User: What chemical problem does this site on the omega subunit of DNA-directed RNA polymerase, from the Terrabacteria group, pose for an antibody Fv?

Target: MLNPSVNDLVEIVGSKYTLIVLAAKRAREINLGAIPTVDMPNSNKAVSIATQEIYEGKITYTRIKE

Starting VH and VL: VH: QVQLVQSGAEVKKPGSSVKVSCKASGGSIDNQNVSWVRQAPGQGLEWMGWIYPGLGLPNYAQKFQGRVIITADESSNTAYMELNSLKSEDTAVYYCAKENFDEDDDEIGEDGAGFDIWGQGTMVTVSS VL: DIVLTQTPLSLPVSLGDQASISCRSSQSLVNSNGNTDLHWYLQKPGQSPKLLIYKVSNRYSGVPDRFSGSGSGTDFTLKISRVEAEDLGVYFCSQEDYYGYVTFGAGTKLELK

Advisor: The largely helical site mixes greasy side chains with charged and polar ones, so a binder must cover the former while offering partners to the latter. Target Val6, Val10 and Ile20 are hydrophobic, while Asn7, Glu11, Lys16 and Tyr17 can form hydrogen bonds or salt bridges.

All structures and binding effects here are computed, and only experiments could confirm them. Numbering runs sequentially along each chain. Binder residues carry VH or VL, and unmarked residues are the target's.

User: What does VH Asp106 to Phe do, in CDR-H3?

Advisor: Predicted affinity rises sharply. The aspartate only grazes Lys65, whereas the ring lies against Tyr17, Thr18 and Val21, probably burying surface that suits a carboxylate poorly. VH Glu103 also gains a salt bridge to Arg28. This mutant becomes the parent sequence.

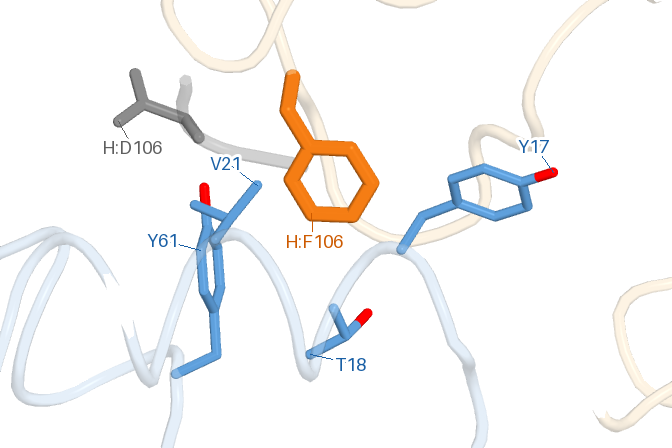
VH Asp106 to Phe near Tyr17, Thr18, Val21 and Tyr61, with the old side chain gray, the new orange and target residues blue. Dashes in these pictures mark polar contacts in a single prediction; only those that persist from model to model count as bonds in the text.

User: And VL Tyr99 to Gln, in CDR-L3?

Advisor: It is predicted to be harmless, with no gain. Glutamine keeps the hydrogen bond to Glu11 but gives up the ring's contact with Asn7 and Val10. Shifts elsewhere, including a salt bridge from VH Asp104 to Arg28, may compensate. The parent sequence stays.

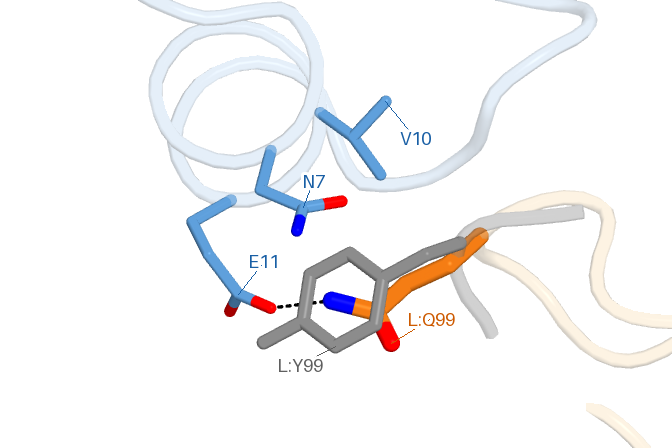
VL Tyr99 to Gln beside Asn7, Val10 and Glu11.

User: What about VH Phe106 to Leu with VL Tyr99 to Phe?

Advisor: This mutant is a poorer predicted binder. Leucine reaches Tyr17 and Val21 but not Thr18, while phenylalanine preserves the packing but lacks the hydroxyl that bonds to Glu11. Either loss could matter.

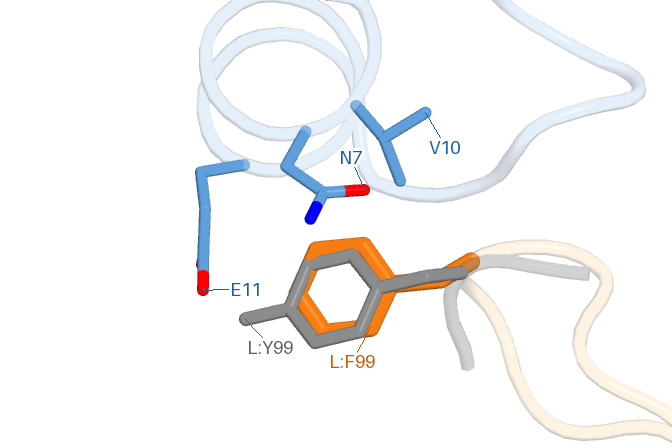
VL Tyr99 to Phe beside Asn7, Val10 and Glu11.

User: VH Phe106 to Ile with VL Tyr101 to Ile?

Advisor: Predicted affinity falls. VH Ile106 merely brushes Val21, and VL Ile101 cannot make the tyrosine's hydrogen bond to Asn7. Hydrophobicity alone seems insufficient, though the two effects cannot be separated.

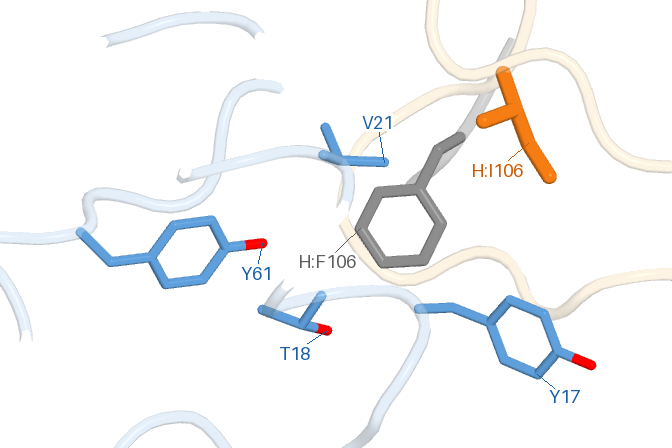
VH Phe106 to Ile near Tyr17, Thr18, Val21 and Tyr61.

User: How about VH Glu110 to Asp with VL Gly100 to Asp?

Advisor: The pair is predicted to be very harmful, leaving no reliable bound arrangement. The glutamate only skims Ser15 and Tyr17, and the glycine Lys16, so lost contacts explain little. The light-chain loop may need glycine's small size or flexibility.

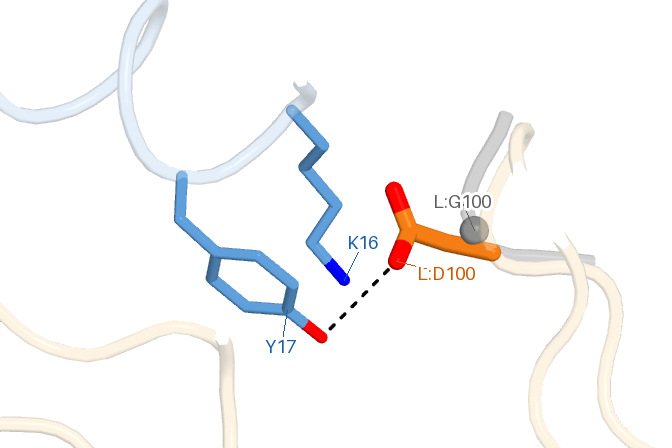
VL Gly100 to Asp near Lys16 and Tyr17.

User: VH Asn33 to Gln, in CDR-H1, with VL Tyr101 to Asn?

Advisor: The result is a poorer predicted binder. The longer glutamine turns glancing contacts into a hydrogen bond with Lys16 and packing against Tyr17 and Ile20, but VL Asn101 loses hold of Asn7. Added contacts do not guarantee a net gain.

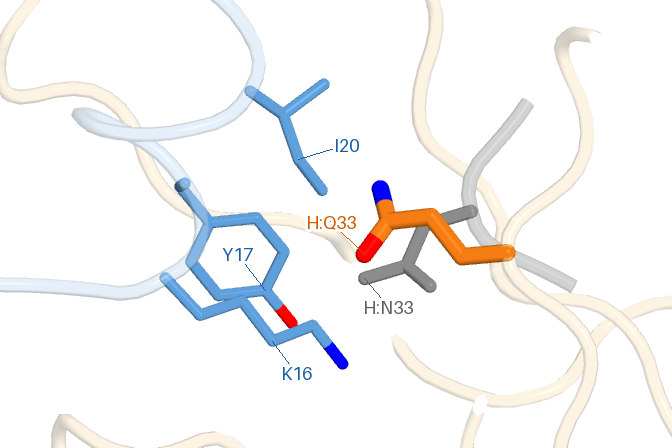
VH Asn33 to Gln beside Lys16, Tyr17 and Ile20.

User: What happens with VH Trp50 to Gln, in CDR-H2, and VL Tyr101 to Trp?

Advisor: Predicted affinity falls steeply, and the complex cannot be placed with confidence. In the parent sequence, VH Trp50 spans Val6, Lys16 and Ile20, a surface glutamine probably cannot cover. The bulky replacement for the tyrosine that bonds to Asn7 may also contribute.

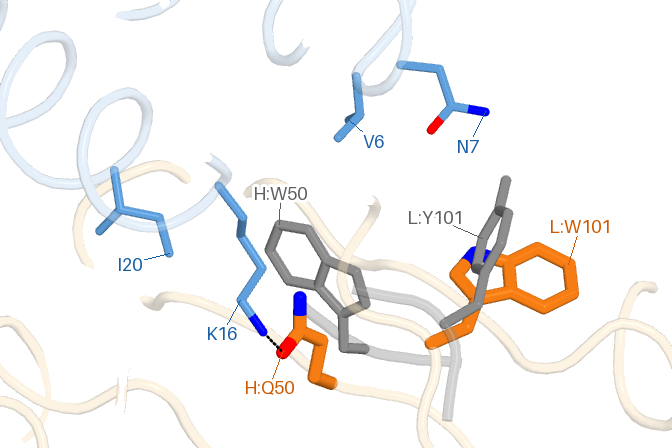
VH Trp50 to Gln and VL Tyr101 to Trp, with Val6, Asn7, Lys16 and Ile20.

User: And VH Phe101 to Lys?

Advisor: Alone, it is predicted to be severely harmful. The ring rests on Tyr17, Ile20 and Val21, and with lysine no dependable binding mode emerges. A charge is probably costly against this greasy patch.

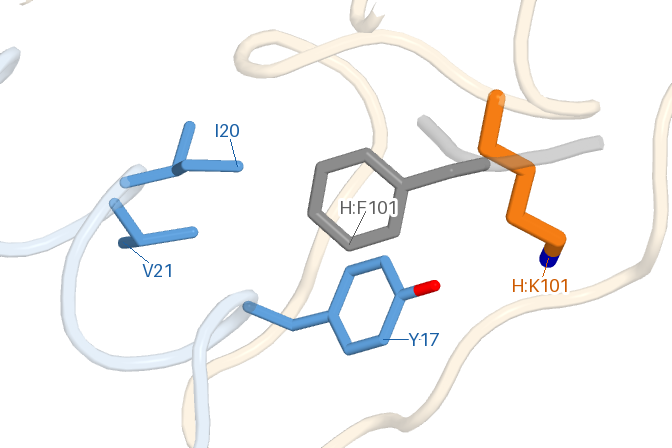
VH Phe101 to Lys near Tyr17, Ile20 and Val21.

User: VH Phe101 to Asn, then?

Advisor: This too is a far poorer predicted binder, again without a trustworthy complex. Asparagine is neutral, so the shared problem is likely the loss of a large nonpolar ring.

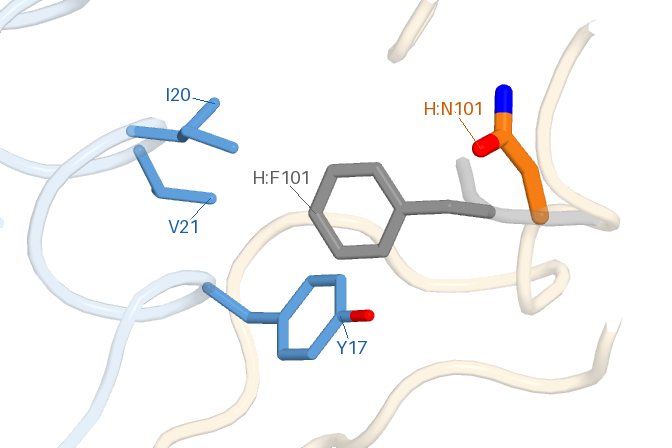
VH Phe101 to Asn, overlaid on the parent complex near Tyr17, Ile20 and Val21.

User: What about VH Glu103 to Tyr with VH Asp105 to Glu?

Advisor: Together they are predicted to be helpful. VH Tyr103 trades the Arg28 salt bridge for packing against Tyr17 and Ile20, and VH Leu55 moves from Leu19 to Ala23 and Ala24. VH residue 105 has no lasting contact in either form, so the ring is the likelier cause, though unproven. Both replacements enter the parent sequence.

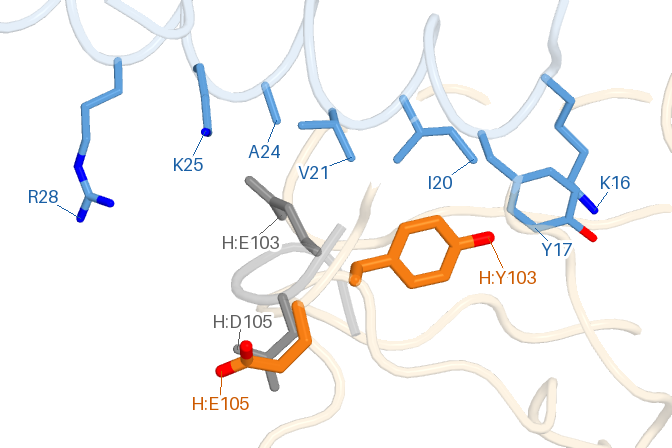
VH Glu103 to Tyr and VH Asp105 to Glu, with Tyr17, Ile20, Ala24 and Arg28.

User: VL Glu96 to Arg with VL Tyr98 to Trp?

Advisor: Predicted affinity is about unchanged. Arginine loses the Lys16 salt bridge but still bonds to Tyr17, and tryptophan leaves the tyrosine's place against Val10 and Gly14. The Fv binds in a different orientation, which may be how it tolerates the charge reversal. Neither replacement is kept.

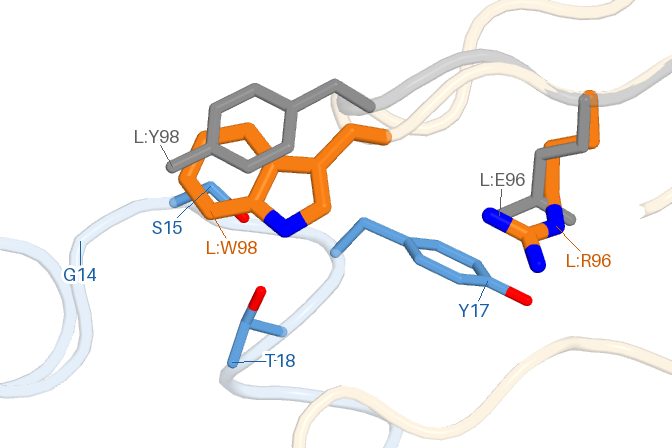
VL Glu96 to Arg and VL Tyr98 to Trp, with Gly14, Ser15, Tyr17 and Thr18.

User: How does VH Glu99 to Trp with VH Asp111 to Val fare?

Advisor: Predicted affinity drops a long way. Tryptophan touches Lys16 and Tyr17 but makes neither the glutamate's salt bridge to the first nor its hydrogen bond to the second. Valine loses the aspartate's contact with Tyr17, and the Fv shifts, drawing VH Trp50 off Lys16 and Ile20.

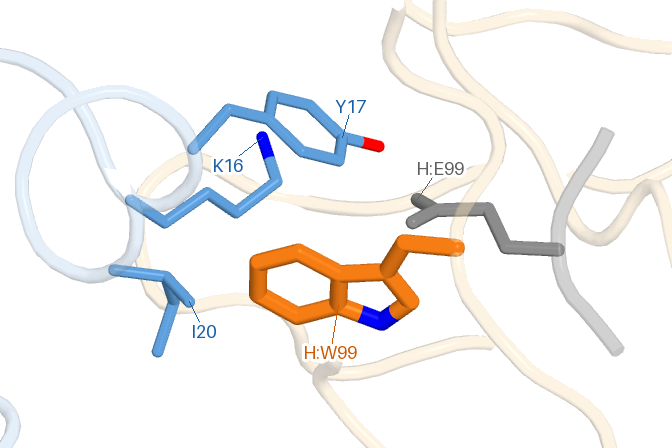
VH Glu99 to Trp beside Lys16, Tyr17 and Ile20.

User: And VL Tyr99 to Trp?

Advisor: The replacement is predicted to be harmless, but is not kept. The indole still covers Asn7, Val10 and Glu11, without the hydrogen bond to Glu11. That bond thus looks dispensable, pointing tentatively to VH Leu106 as the cost in the earlier mutant with VL Phe99.

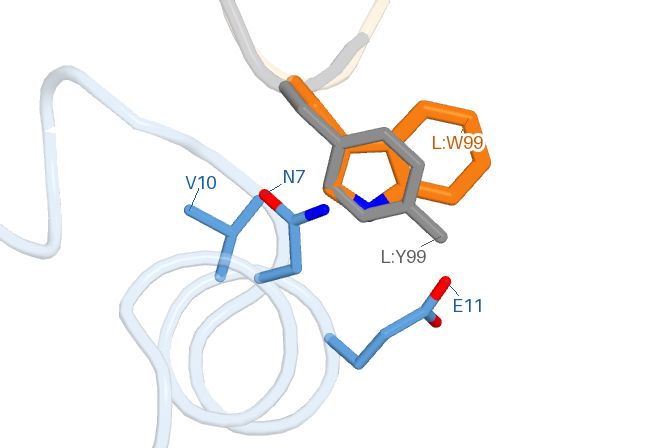
VL Tyr99 to Trp beside Asn7, Val10 and Glu11.

User: VH Asn59 to Tyr with VL Tyr98 to Pro?

Advisor: This is a better predicted binder. VH Tyr59 keeps the contact with Val6 and the hydrogen bond to Asn7, and now also lies against Asn7. VL Pro98 gives up Val10 and Gly14 but gains a main-chain hydrogen bond with Lys16, perhaps by shaping the loop. VL Tyr101 loses its bond to Asn7. Neither replacement can be credited alone, and both join the parent sequence.

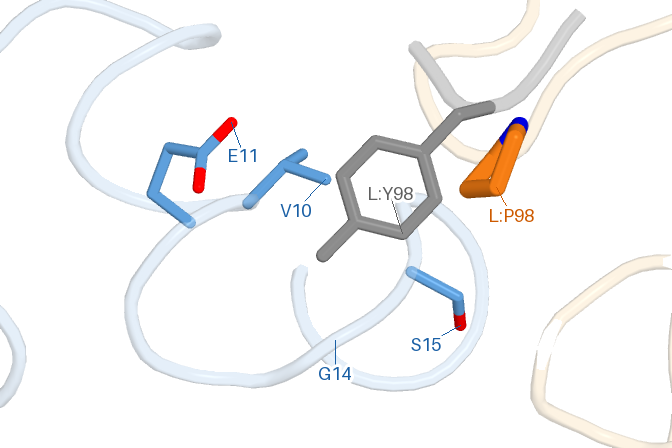
VL Tyr98 to Pro near Val10, Glu11, Gly14 and Ser15.

User: What does VH Glu99 to Tyr do?

Advisor: It is predicted to be strongly harmful. Tyrosine touches Tyr17, but the hydrogen bond to it and the Lys16 salt bridge vanish, and the Fv shifts. Together with the tryptophan mutant, this suggests that the position needs a carboxylate, has little room for a ring, or both.

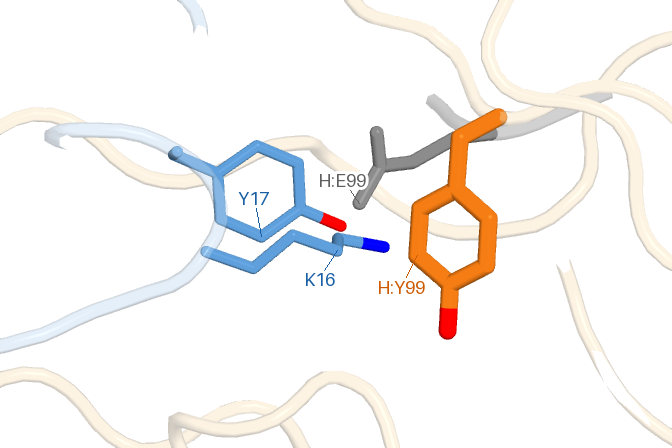
VH Glu99 to Tyr beside Lys16 and Tyr17.

User: VH Leu55 to Glu with VH Glu110 to Asn?

Advisor: Predicted affinity falls heavily. Leucine nestles among Ile20, Ala23, Ala24 and Val47, whereas glutamate moves to Ser48 and Thr51, and VH Tyr59 loses Asn7 as the Fv slides. VH residue 110 only grazes Tyr17 either way, so a charge unsuited to the nonpolar patch is the likelier explanation.

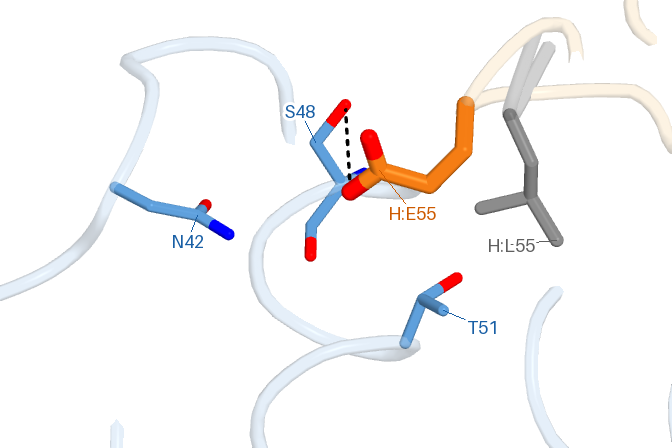
VH Leu55 to Glu near Asn42, Ser48 and Thr51.

User: What about VH Tyr52 to Phe with VH Tyr103 to Asp?

Advisor: The pair makes a poorer predicted binder. VH Phe52 retains the contact with Ile20, but aspartate abandons Tyr17 and Ile20 and hardly reaches Ala24 and Arg28. VH Trp50 and VH Leu55 also lose packing.

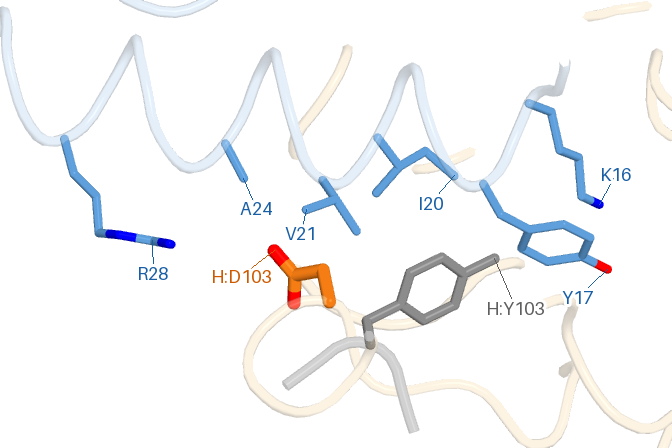
VH Tyr103 to Asp, from the paired mutant, near Tyr17, Ile20, Ala24 and Arg28.

User: And VH Tyr103 to Asp by itself?

Advisor: Predicted affinity falls here too, so this replacement suffices for a loss. Aspartate forms a salt bridge with Arg28, but that apparently cannot repay the ring's packing against Tyr17 and Ile20.

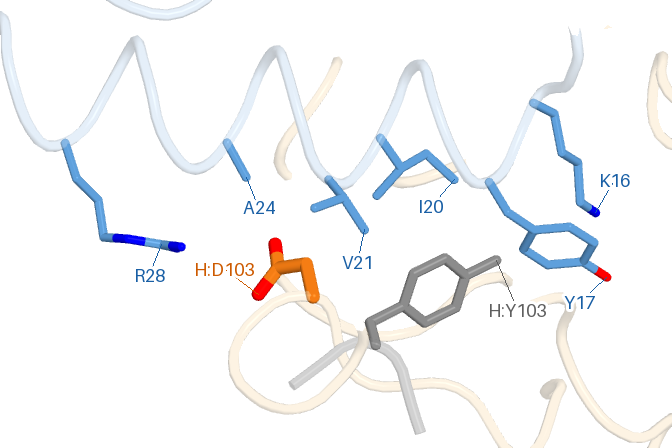
VH Tyr103 to Asp alone, near Tyr17, Ile20, Ala24 and Arg28.

User: Which design comes out best?

Advisor: The one carrying VH Asn59 to Tyr, VH Glu103 to Tyr, VH Asp105 to Glu, VH Asp106 to Phe and VL Tyr98 to Pro. It is a far better predicted binder than the start, with a confidently modelled interface.

Final VH and VL: VH: QVQLVQSGAEVKKPGSSVKVSCKASGGSIDNQNVSWVRQAPGQGLEWMGWIYPGLGLPYYAQKFQGRVIITADESSNTAYMELNSLKSEDTAVYYCAKENFDYDEFEIGEDGAGFDIWGQGTMVTVSS VL: DIVLTQTPLSLPVSLGDQASISCRSSQSLVNSNGNTDLHWYLQKPGQSPKLLIYKVSNRYSGVPDRFSGSGSGTDFTLKISRVEAEDLGVYFCSQEDPYGYVTFGAGTKLELK

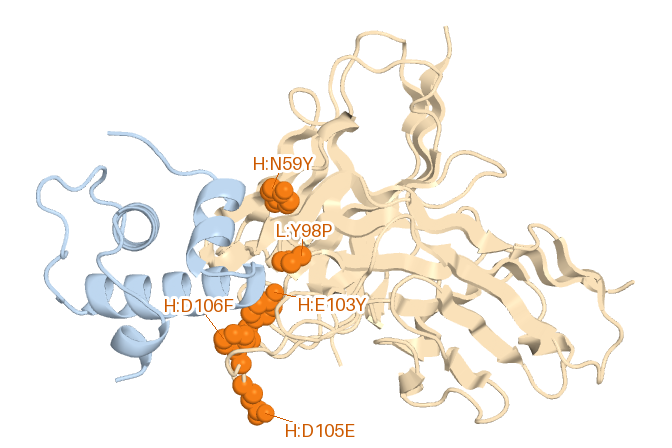
The whole final complex, with the target pale blue, the binder pale orange and side chains that differ from the start as orange spheres.

User: So what does this target want from a binder?

Advisor: The predictions favor aromatic rings at VH positions 101, 103 and 106, covering the surface around Tyr17, Ile20 and Val21, and a glutamate at VH 99 to pair with Lys16 and Tyr17. Less certainly, since they change only in pairs, they favor nonpolar VH Trp50 and VH Leu55, VH Tyr59 together with VL Pro98, and keeping VL Gly100 and VL Tyr101. VL position 99 is more forgiving, accepting tyrosine, glutamine or tryptophan.

They disfavor polar or charged side chains on the hydrophobic patches, bulky rings at VH 99, and giving up aromatic packing for a salt bridge to Arg28.